The target is an anti-sigma factor antagonist from Phycisphaerae.

Target sequence: MSELRTSTEMVPSARVEGDALVLSVRGEIDLHNSPELRTEVLDLLNKQSPKRLILNLGQVPYMDSSAIAVLVESLQKVRKSGGRVLLTDLQPRVKSLLEIARLGSIFVICKDEAEALTK

Starting antibody Fv, each chain numbered sequentially: VH: EVQLVESGGGLVQPGGSLRLSCAASGFTFSDYEMNWVRQAPGKGLEWVSYISDDGGEIYYADSVKGRFTISRDNAKNSLYLQMNSLRAEDTAVYYCAREFNFLKELPELTAMDYWGQGTLVTVSS VL: DIVMTQSPLSLPVTPGEPASISCRSSQSLKNRHFINLLDWYLQKPGQSPQLLIYLVSIRDSGVPDRFSGSGSGTDFTLKISRVEAEDVGVYYCMQKLEGYTFGQGTRLEIK

Here is the predicted structure of the unmutated complex.
Amino acid sequence: MSELRTSTEMVPSARVEGDALVLSVRGEIDLHNSPELRTEVLDLLNKQSPKRLILNLGQVPYMDSSAIAVLVESLQKVRKSGGRVLLTDLQPRVKSLLEIARLGSIFVICKDEAEALTK
Amino acid sequence: EVQLVESGGGLVQPGGSLRLSCAASGFTFSDYEMNWVRQAPGKGLEWVSYISDDGGEIYYADSVKGRFTISRDNAKNSLYLQMNSLRAEDTAVYYCAREFNFLKELPELTAMDYWGQGTLVTVSS
Amino acid sequence: DIVMTQSPLSLPVTPGEPASISCRSSQSLKNRHFINLLDWYLQKPGQSPQLLIYLVSIRDSGVPDRFSGSGSGTDFTLKISRVEAEDVGVYYCMQKLEGYTFGQGTRLEIK
């Protein structure tokens, strides 16, 4: 496990565990701050090239369509190296959004990081 | 069971007109955007036209613009393609295809997830 | 206008072996949200086209996981890890960034 420096309050922590890049995300994510999230996530993906991008959304009470677009772009980028995106600790509003948008089948939804690391 | 059934194909002379229909069943037609896609004999696929779920947005391929008119009647669960000034290069099997948008705020998240059986249009002297 | 170029145009494969199909666009397929807008369709002999993969890498319902898609910008790939007899047909990529444009198709055949 290697702790990584992060540049935004939206990603309070990042680490590498095996082939997984594990990010904690914090706060409501919308049109105004999603570019900041995007930049951090893509920079870390470029540097680490992981097989699993694990996003802990336990501190994310809300996402809109701009946040969802960041997740889809991240999925396309990780898939270039055969990887996956796993989402953990979903709060009810975010979980409902993914179900309504029928996106729950394209991300791997896990209860917590421990489950995601076994995948 | 989802079904899309095209009809109205046939033999027509150059310069003639033909109207294709696509009858939809097994789903809520008015929730779906619709497309016409054609395939000339022995050739690949070519997109022809698009119409939004309420009919408010319509687009055409350059090759048919000004000659073809797409329309829909949601009360009759039907999609139409009026083809005027037909040319030999319009000879093709014409498919209707429904298109589902997965998240309305991101209209780019779409897929043409079901296609009809096709109807053959032959433009020949 | 966006030009879509597939290679190879003909792909004979021995059953059980992998297959790979390339699709190249004349310009980037990333939209304003940096999402690549490319889909894959399969037309089996005598059938209508069917959706296989959308948004580069997402398999449609019922598509076996031996199919995978990848790529970004102008270069995209469809892979079949182990070809089965039922996979015979013509594979088309399609851009949906500006209108819709299909590639020329790749005919996959069992040799």

All structures and outcomes described here are computed predictions, and none has been tested experimentally.

The first step puts valine in place of heavy-chain Leu106, which rests on the target's Ser65 and Ala69, and glutamine in place of light-chain Phe34, which lies against its Arg38 and Glu73. With this pair, predicted binding gets much worse, and the starting design remains the template. No reliable complex emerges. Both substitutions remove nonpolar surface, and either could be responsible.

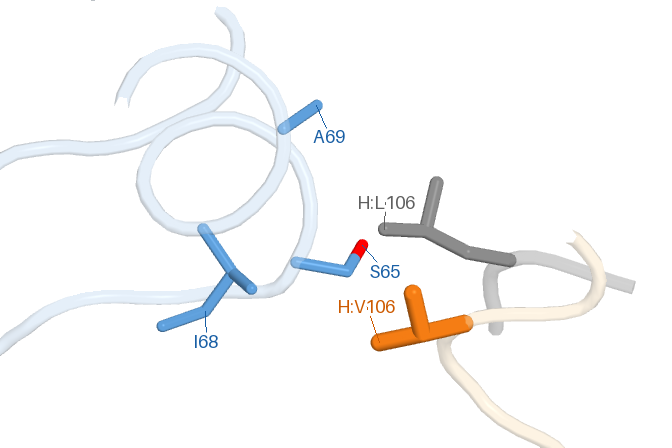
Valine in place of heavy-chain Leu106, with the old side chain gray, the new one orange and the target's Ser65, Ile68 and Ala69 blue. Throughout, dashed lines are the polar contacts of just the one model drawn; the text goes by what most predictions agree on, which may be fewer bonds.

Next comes asparagine in place of heavy-chain Glu33, which has no lasting contact with the target. The modelled variant is seemingly a stronger binder and becomes the template. Asn33 makes no lasting contact either, but heavy-chain Phe102 now meets the target's Leu103. Removing the charge may act indirectly, by letting the third heavy-chain loop settle differently.

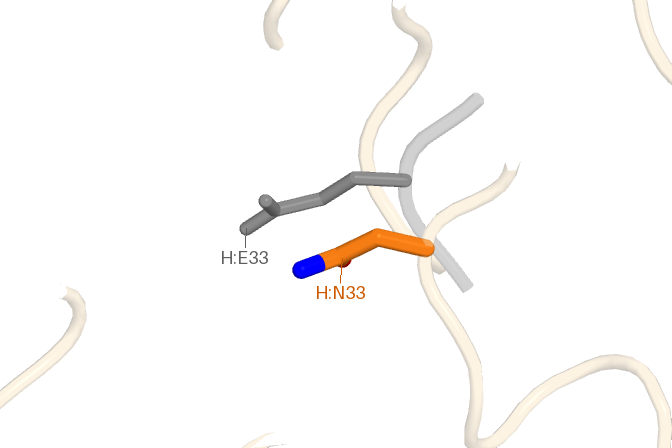
Asparagine in place of heavy-chain Glu33, with no target residue close enough to draw.

The third step tries isoleucine in place of light-chain Leu55, whose backbone hydrogen-bonds to the target's Gln76. Our model suggests that this severely hinders recognition, so the template stands. The antibody is no longer placed with confidence. Isoleucine retains the backbone groups, so the contacts do not explain the loss, though the loop may depend on leucine's particular shape.

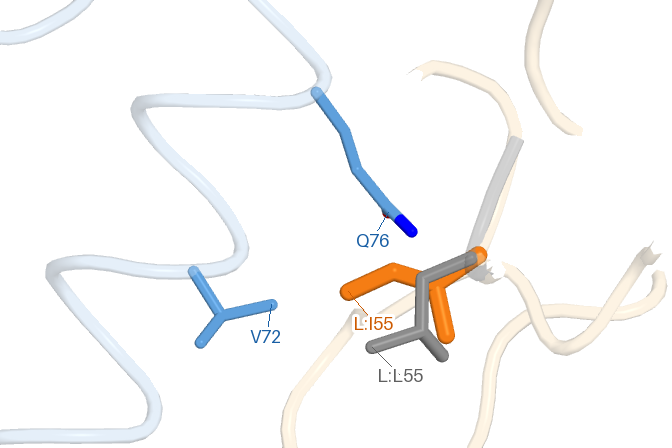
Isoleucine in place of light-chain Leu55, beside the target's Val72 and Gln76.

The fourth step puts serine in place of heavy-chain Tyr32 and leucine in place of heavy-chain Phe100, two residues that graze the target's Arg102. It adds methionine in place of heavy-chain Leu109, which contacts the target's Val72, and aspartate in place of light-chain Asn36, which hydrogen-bonds to its Gln76. When it comes to this combination, predicted binding gets far worse, and it is discarded. The complex is unresolved. Aspartate lacks asparagine's side-chain hydrogen-bond donor, but losing the aromatic rings could matter as much.

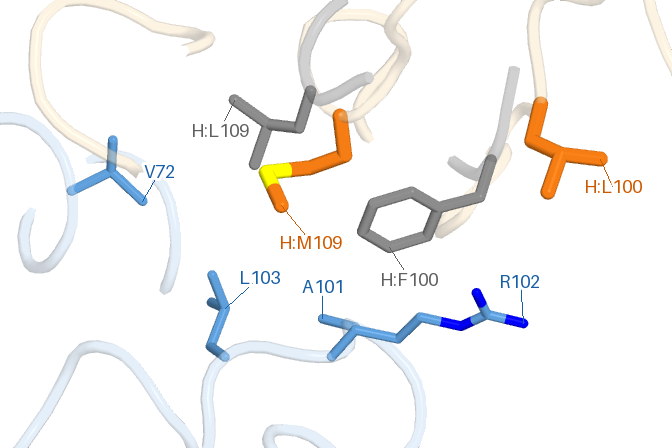
Methionine and leucine in place of heavy-chain Leu109 and Phe100, near the target's Val72, Ala101, Arg102 and Leu103.

The fifth step introduces glutamine in place of light-chain Val56, which just reaches the target's Gln76, and alanine in place of light-chain Asp60, which has no persistent contact. Modelled in complex, the variant appears to bind more strongly, and both substitutions enter the template. Gln56 lies against Gln76 and hydrogen-bonds to its backbone, while Ala60 remains uninvolved. A longer, polar side chain plausibly suits this site, although its contribution is not isolated.

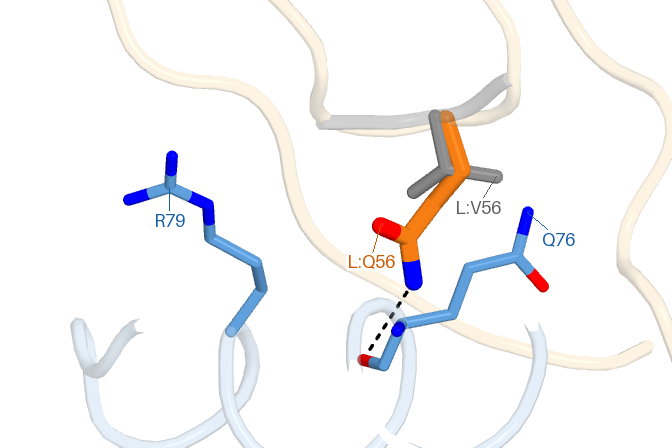
Glutamine in place of light-chain Val56, beside the target's Gln76 and Arg79.

Then come asparagine in place of heavy-chain Asp54, which forms no regular contact, and leucine in place of light-chain Ile35, which sits on the target's Ala69 and Val72. The model indicates that the pair hinders recognition, and neither is kept. Leu35 additionally reaches the target's Ile68, but the antibody binds in a different orientation. The extra contact may therefore reflect repositioning more than improved fit.

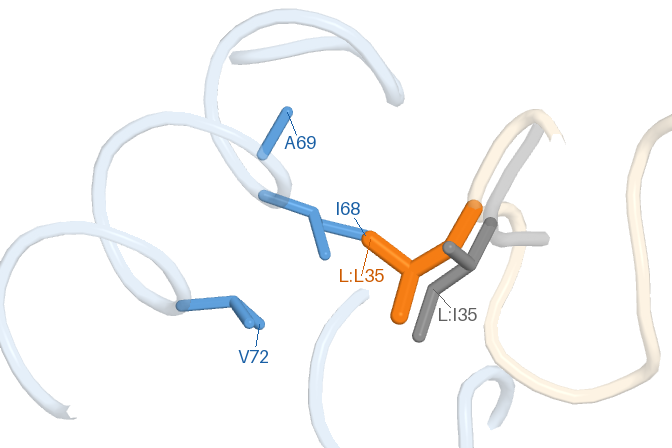
Leucine in place of light-chain Ile35, near the target's Ile68, Ala69 and Val72.

The seventh step places arginine at heavy-chain Phe102, which contacts the target's Arg102, Leu103 and Ile106, and leucine at light-chain Asn36, the partner of its Gln76. Here predicted binding deteriorates sharply, leaving the template unchanged. No dependable arrangement is found. Arginine would bring positive charge beside a target arginine and two hydrophobic residues, while leucine cannot form side-chain hydrogen bonds.

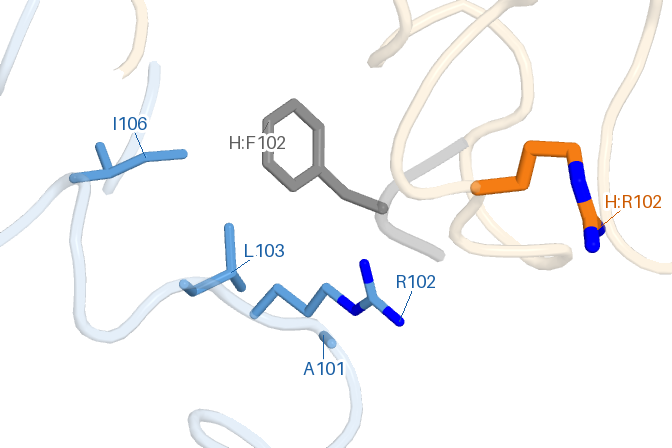
Arginine in place of heavy-chain Phe102, near the target's Ala101, Arg102, Leu103 and Ile106.

The eighth step tests threonine in place of light-chain Ser57, which lies against the target's Arg79. The modelled variant is seemingly a weaker binder and is set aside. The antibody shifts, and Thr57 merely brushes the target's Arg38. Since the hydroxyl is preserved, the added methyl group may be difficult to accommodate in the original arrangement.

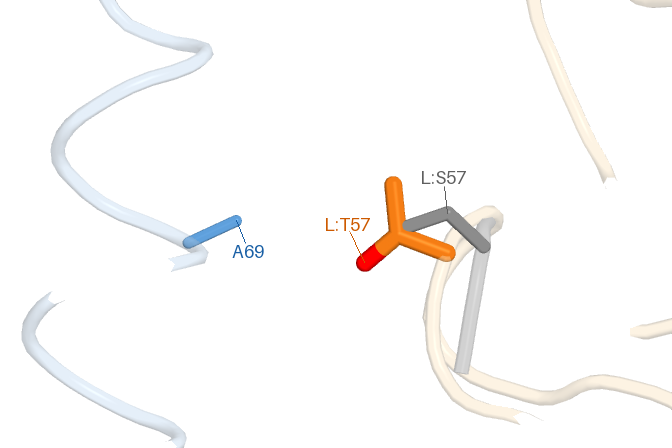
Threonine in place of light-chain Ser57, with the target's Ala69.

The ninth step puts tyrosine in place of heavy-chain Phe102, the neighbour of the target's Arg102, Leu103 and Ile106, and glutamine in place of heavy-chain Leu103, which covers its Ser65, Ile68 and Ala101. Serine replaces light-chain framework Tyr54, marginally in contact with the target's Ile106, and glycine replaces light-chain Leu55, bonded to its Gln76. Our model suggests greatly impaired recognition, and the template is retained. No interface can be assigned with confidence. Added polarity against a largely hydrophobic patch and a looser light-chain loop are both possible causes.

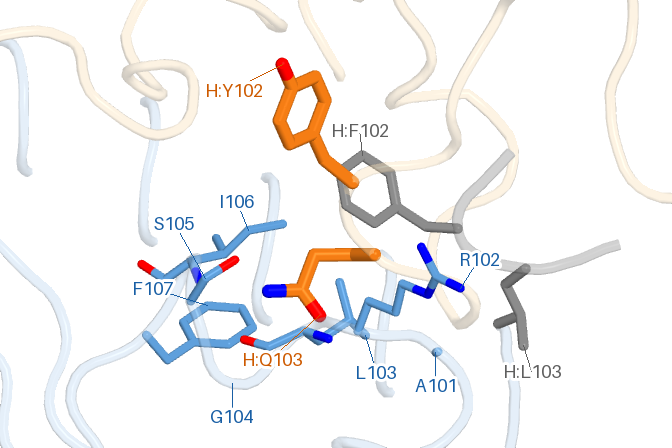
Glutamine and tyrosine in place of heavy-chain Leu103 and Phe102, along the target's Ala101 to Phe107.

The tenth step alters only the light chain, with asparagine in place of Phe34, valine in place of Ile35, phenylalanine in place of Tyr54 and tryptophan in place of Leu55. The outgoing residues meet, respectively, the target's Arg38 and Glu73, Ala69 and Val72, Ile106 (faintly) and Gln76. For this set, predicted binding is much poorer, and nothing is carried forward. The complex is again uncertain. Shrinking two adjacent side chains may leave too little surface against the target's helices.

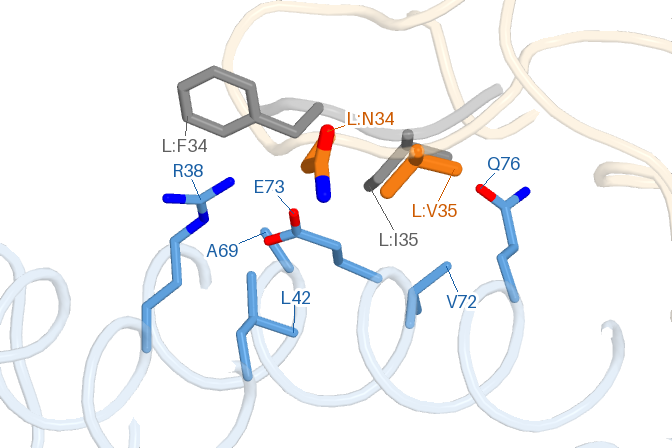
Valine and asparagine in place of light-chain Ile35 and Phe34, near the target's Arg38, Ala69, Val72 and Glu73.

The eleventh step has glutamate in place of heavy-chain Phe102, which adjoins the target's Arg102, Leu103 and Ile106, and phenylalanine in place of heavy-chain Leu106, which spans its Ser65, Ile68 and Ala69. Leucine replaces light-chain Phe34, beside the target's Arg38 and Glu73, and phenylalanine replaces light-chain Asn36, bonded to its Gln76. The modelled variant appears a far weaker binder, so the template holds. It yields no trustworthy complex. Glutamate might pair with Arg102, but would sacrifice hydrophobic packing, and Phe36 lacks asparagine's amide.

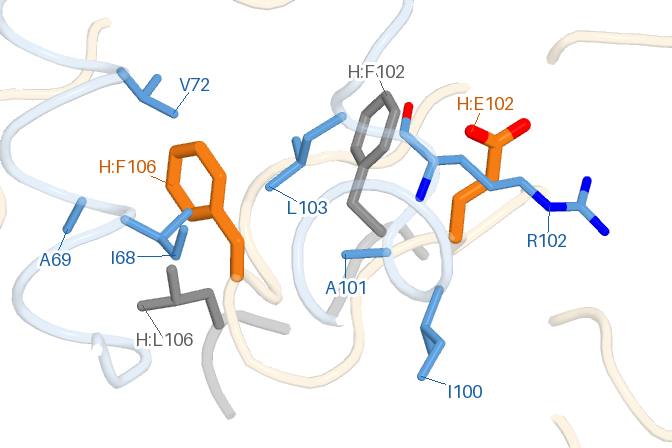
Phenylalanine and glutamate in place of heavy-chain Leu106 and Phe102, near the target's Ile68, Ala69, Arg102 and Leu103.

The twelfth step introduces tyrosine in place of heavy-chain Leu103, over the target's Ser65, Ile68 and Ala101. In the light chain, glutamate replaces Phe34, leucine replaces Ile35 and glutamine replaces Ser57, residues that touch the target's Arg38 and Glu73, Ala69 and Val72, and Arg79, respectively. The model points to a large loss of recognition, and the set is dropped. The antibody's position is indeterminate. Glutamate could be repelled by the target's Glu73, and glutamine may crowd position 57.

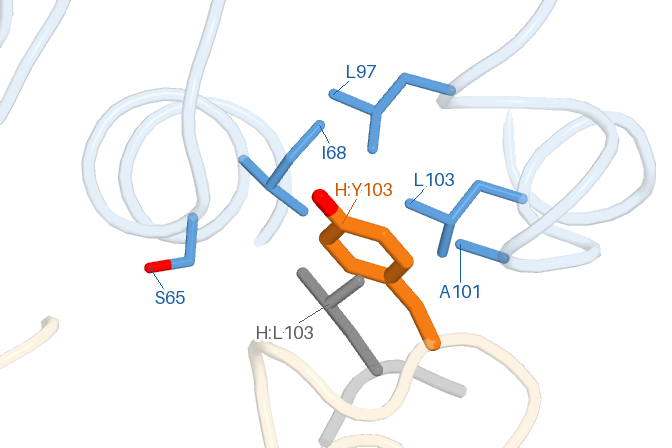
Tyrosine in place of heavy-chain Leu103, near the target's Ser65, Ile68, Leu97, Ala101 and Leu103.

The thirteenth step puts tryptophan in place of heavy-chain Leu103 and asparagine in place of heavy-chain Leu106, which together cover the target's Ser65, Ile68, Ala69 and Ala101. Leucine replaces light-chain Asn36, bonded to the target's Gln76, and tryptophan replaces light-chain Tyr54, which skims its Ile106. With these substitutions, predicted binding falls steeply, and the template stays. No credible complex forms. Exchanging a hydrophobic contact for an amide at 106, and the reverse at 36, plausibly mismatches both sites.

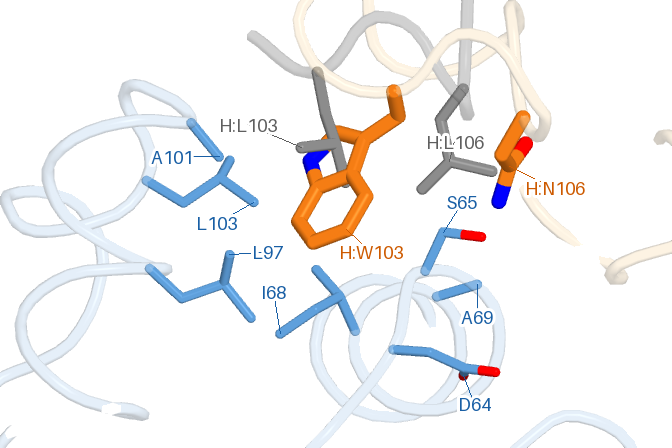
Tryptophan and asparagine in place of heavy-chain Leu103 and Leu106, near the target's Ser65, Ile68, Ala69 and Leu97.

The fourteenth step uses methionine in place of heavy-chain Leu103, on the target's Ser65, Ile68 and Ala101, and isoleucine in place of heavy-chain Leu109, now only lightly against its Val72. Tryptophan replaces light-chain His33, on the target's Ala69, and asparagine replaces light-chain Phe34, on its Arg38 and Glu73. Modelled with the target, this variant seems a much weaker binder and is not adopted. Its contacts cannot be read reliably. The heavy-chain changes are conservative, so suspicion falls, without proof, on the bulk of Trp33 or the loss of Phe34.

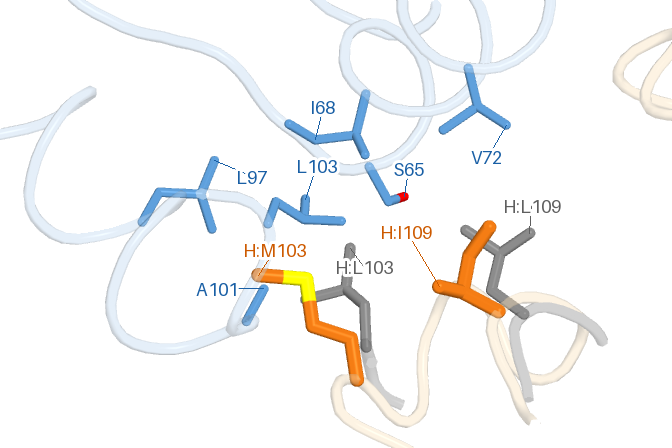
Methionine and isoleucine in place of heavy-chain Leu103 and Leu109, near the target's Ile68, Val72, Leu97 and Ala101.

The fifteenth step puts tyrosine in place of heavy-chain Phe102, tryptophan in place of heavy-chain Leu106 and lysine in place of heavy-chain Leu109. These positions face the target's Arg102, Leu103 and Ile106, its Ser65, Ile68 and Ala69, and, loosely, its Val72. Valine also replaces light-chain Ser57, next to the target's Arg79. Our model suggests that recognition suffers badly, so the template is unaltered. The placement is unreliable. Tryptophan may fit poorly against the helix, and lysine brings charge to a nonpolar contact.

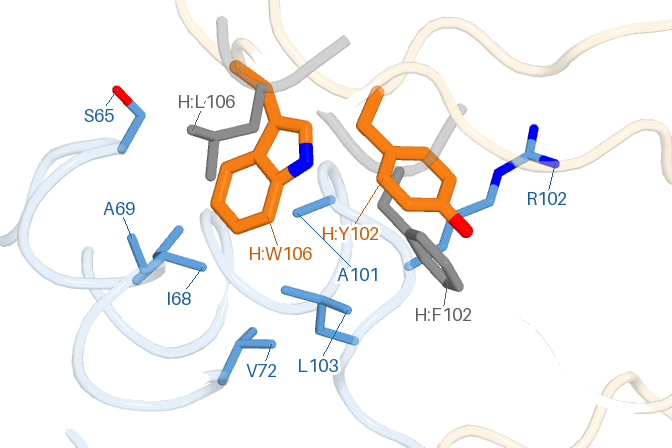
Tyrosine and tryptophan in place of heavy-chain Phe102 and Leu106, near the target's Ile68, Ala69, Arg102 and Leu103.

The sixteenth step has leucine in place of heavy-chain Phe102, against the target's Arg102, Leu103 and Ile106, and tryptophan in place of heavy-chain Leu103, against its Ser65, Ile68 and Ala101. Glutamine replaces light-chain His33, on the target's Ala69, and leucine replaces light-chain Ile58, on its Leu75 and Ile106. When it comes to this set, predicted binding gets far better, and the variant becomes the template.

Trp103 keeps the old contacts and extends to the target's Asp64, Leu97 and Leu103. Leu102 gives up the target's Leu103, retains its other partners and forms a backbone-to-backbone hydrogen bond with Arg102. Gln33 and Leu58 preserve their predecessors' contacts. Elsewhere, heavy-chain Leu109 settles onto the target's Val72, the backbone of light-chain Ser57 bonds to its Arg79, and heavy-chain Glu105 leaves its Ser65. The large indole may fill a hydrophobic hollow, with the smaller Leu102 making room, but no substitution can be credited alone. Trp103 also features in the thirteenth step, so its value apparently depends on the changes accompanying it.

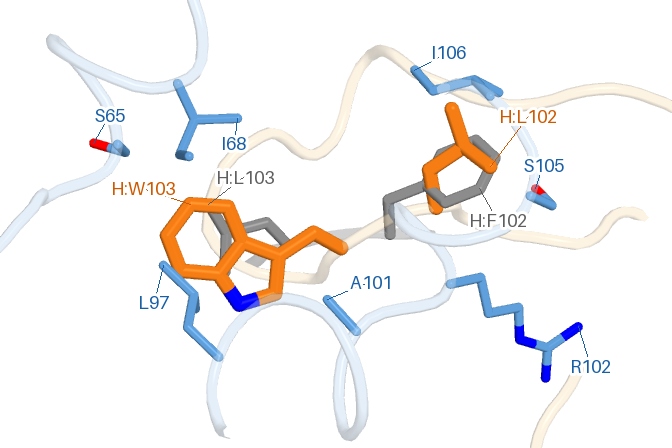
Tryptophan and leucine in place of heavy-chain Leu103 and Phe102, near the target's Ile68, Leu97, Ala101, Arg102 and Ile106.

This design is the best overall, with a confidently modelled interface and far better predicted binding than the start. It carries heavy-chain Asn33, Leu102 and Trp103, and light-chain Gln33, Gln56, Leu58 and Ala60.

Final sequence: VH: EVQLVESGGGLVQPGGSLRLSCAASGFTFSDYNMNWVRQAPGKGLEWVSYISDDGGEIYYADSVKGRFTISRDNAKNSLYLQMNSLRAEDTAVYYCAREFNLWKELPELTAMDYWGQGTLVTVSS VL: DIVMTQSPLSLPVTPGEPASISCRSSQSLKNRQFINLLDWYLQKPGQSPQLLIYLQSLRASGVPDRFSGSGSGTDFTLKISRVEAEDVGVYYCMQKLEGYTFGQGTRLEIK

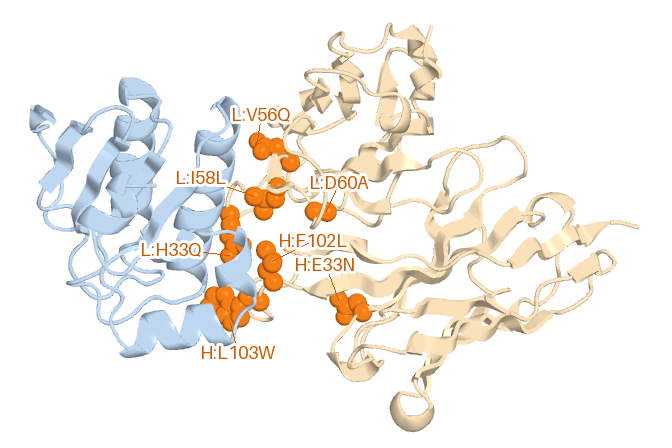
The final complex, with the target pale blue, the antibody pale orange and side chains that differ from the start as orange spheres.

The predictions favor hydrophobic coverage of this mostly helical site. In the heavy chain, that means tryptophan at 103 over the target's Ile68, Leu97 and Ala101, accompanied by leucine at 102, with leucines at 106 and 109 against its Ala69 and Val72. Heavy-chain Tyr32 and Phe100 lie against the target's Arg102, the tyrosine also hydrogen-bonding to it. In the light chain, Phe34 covers the target's Arg38 and Glu73, Ile35 its Ala69 and Val72, and Leu58 its Leu75 and Ile106.

Around the target's Gln76 and Arg79, the predictions favor polar partners in the light chain: amides at 36 and 56, and backbone hydrogen bonds from Leu55 and a small Ser57. Light-chain Arg59 remains near the like-charged Arg79, an untested possible liability. The clearest changes to avoid are isoleucine at light-chain 55 and threonine at 57, each unfavorable alone. Replacing light-chain Phe34, Ile35, Asn36 or heavy-chain Leu106, or adding charge at heavy-chain 102, also accompanies poorer predicted binding, though only in combinations that leave the individual cause uncertain.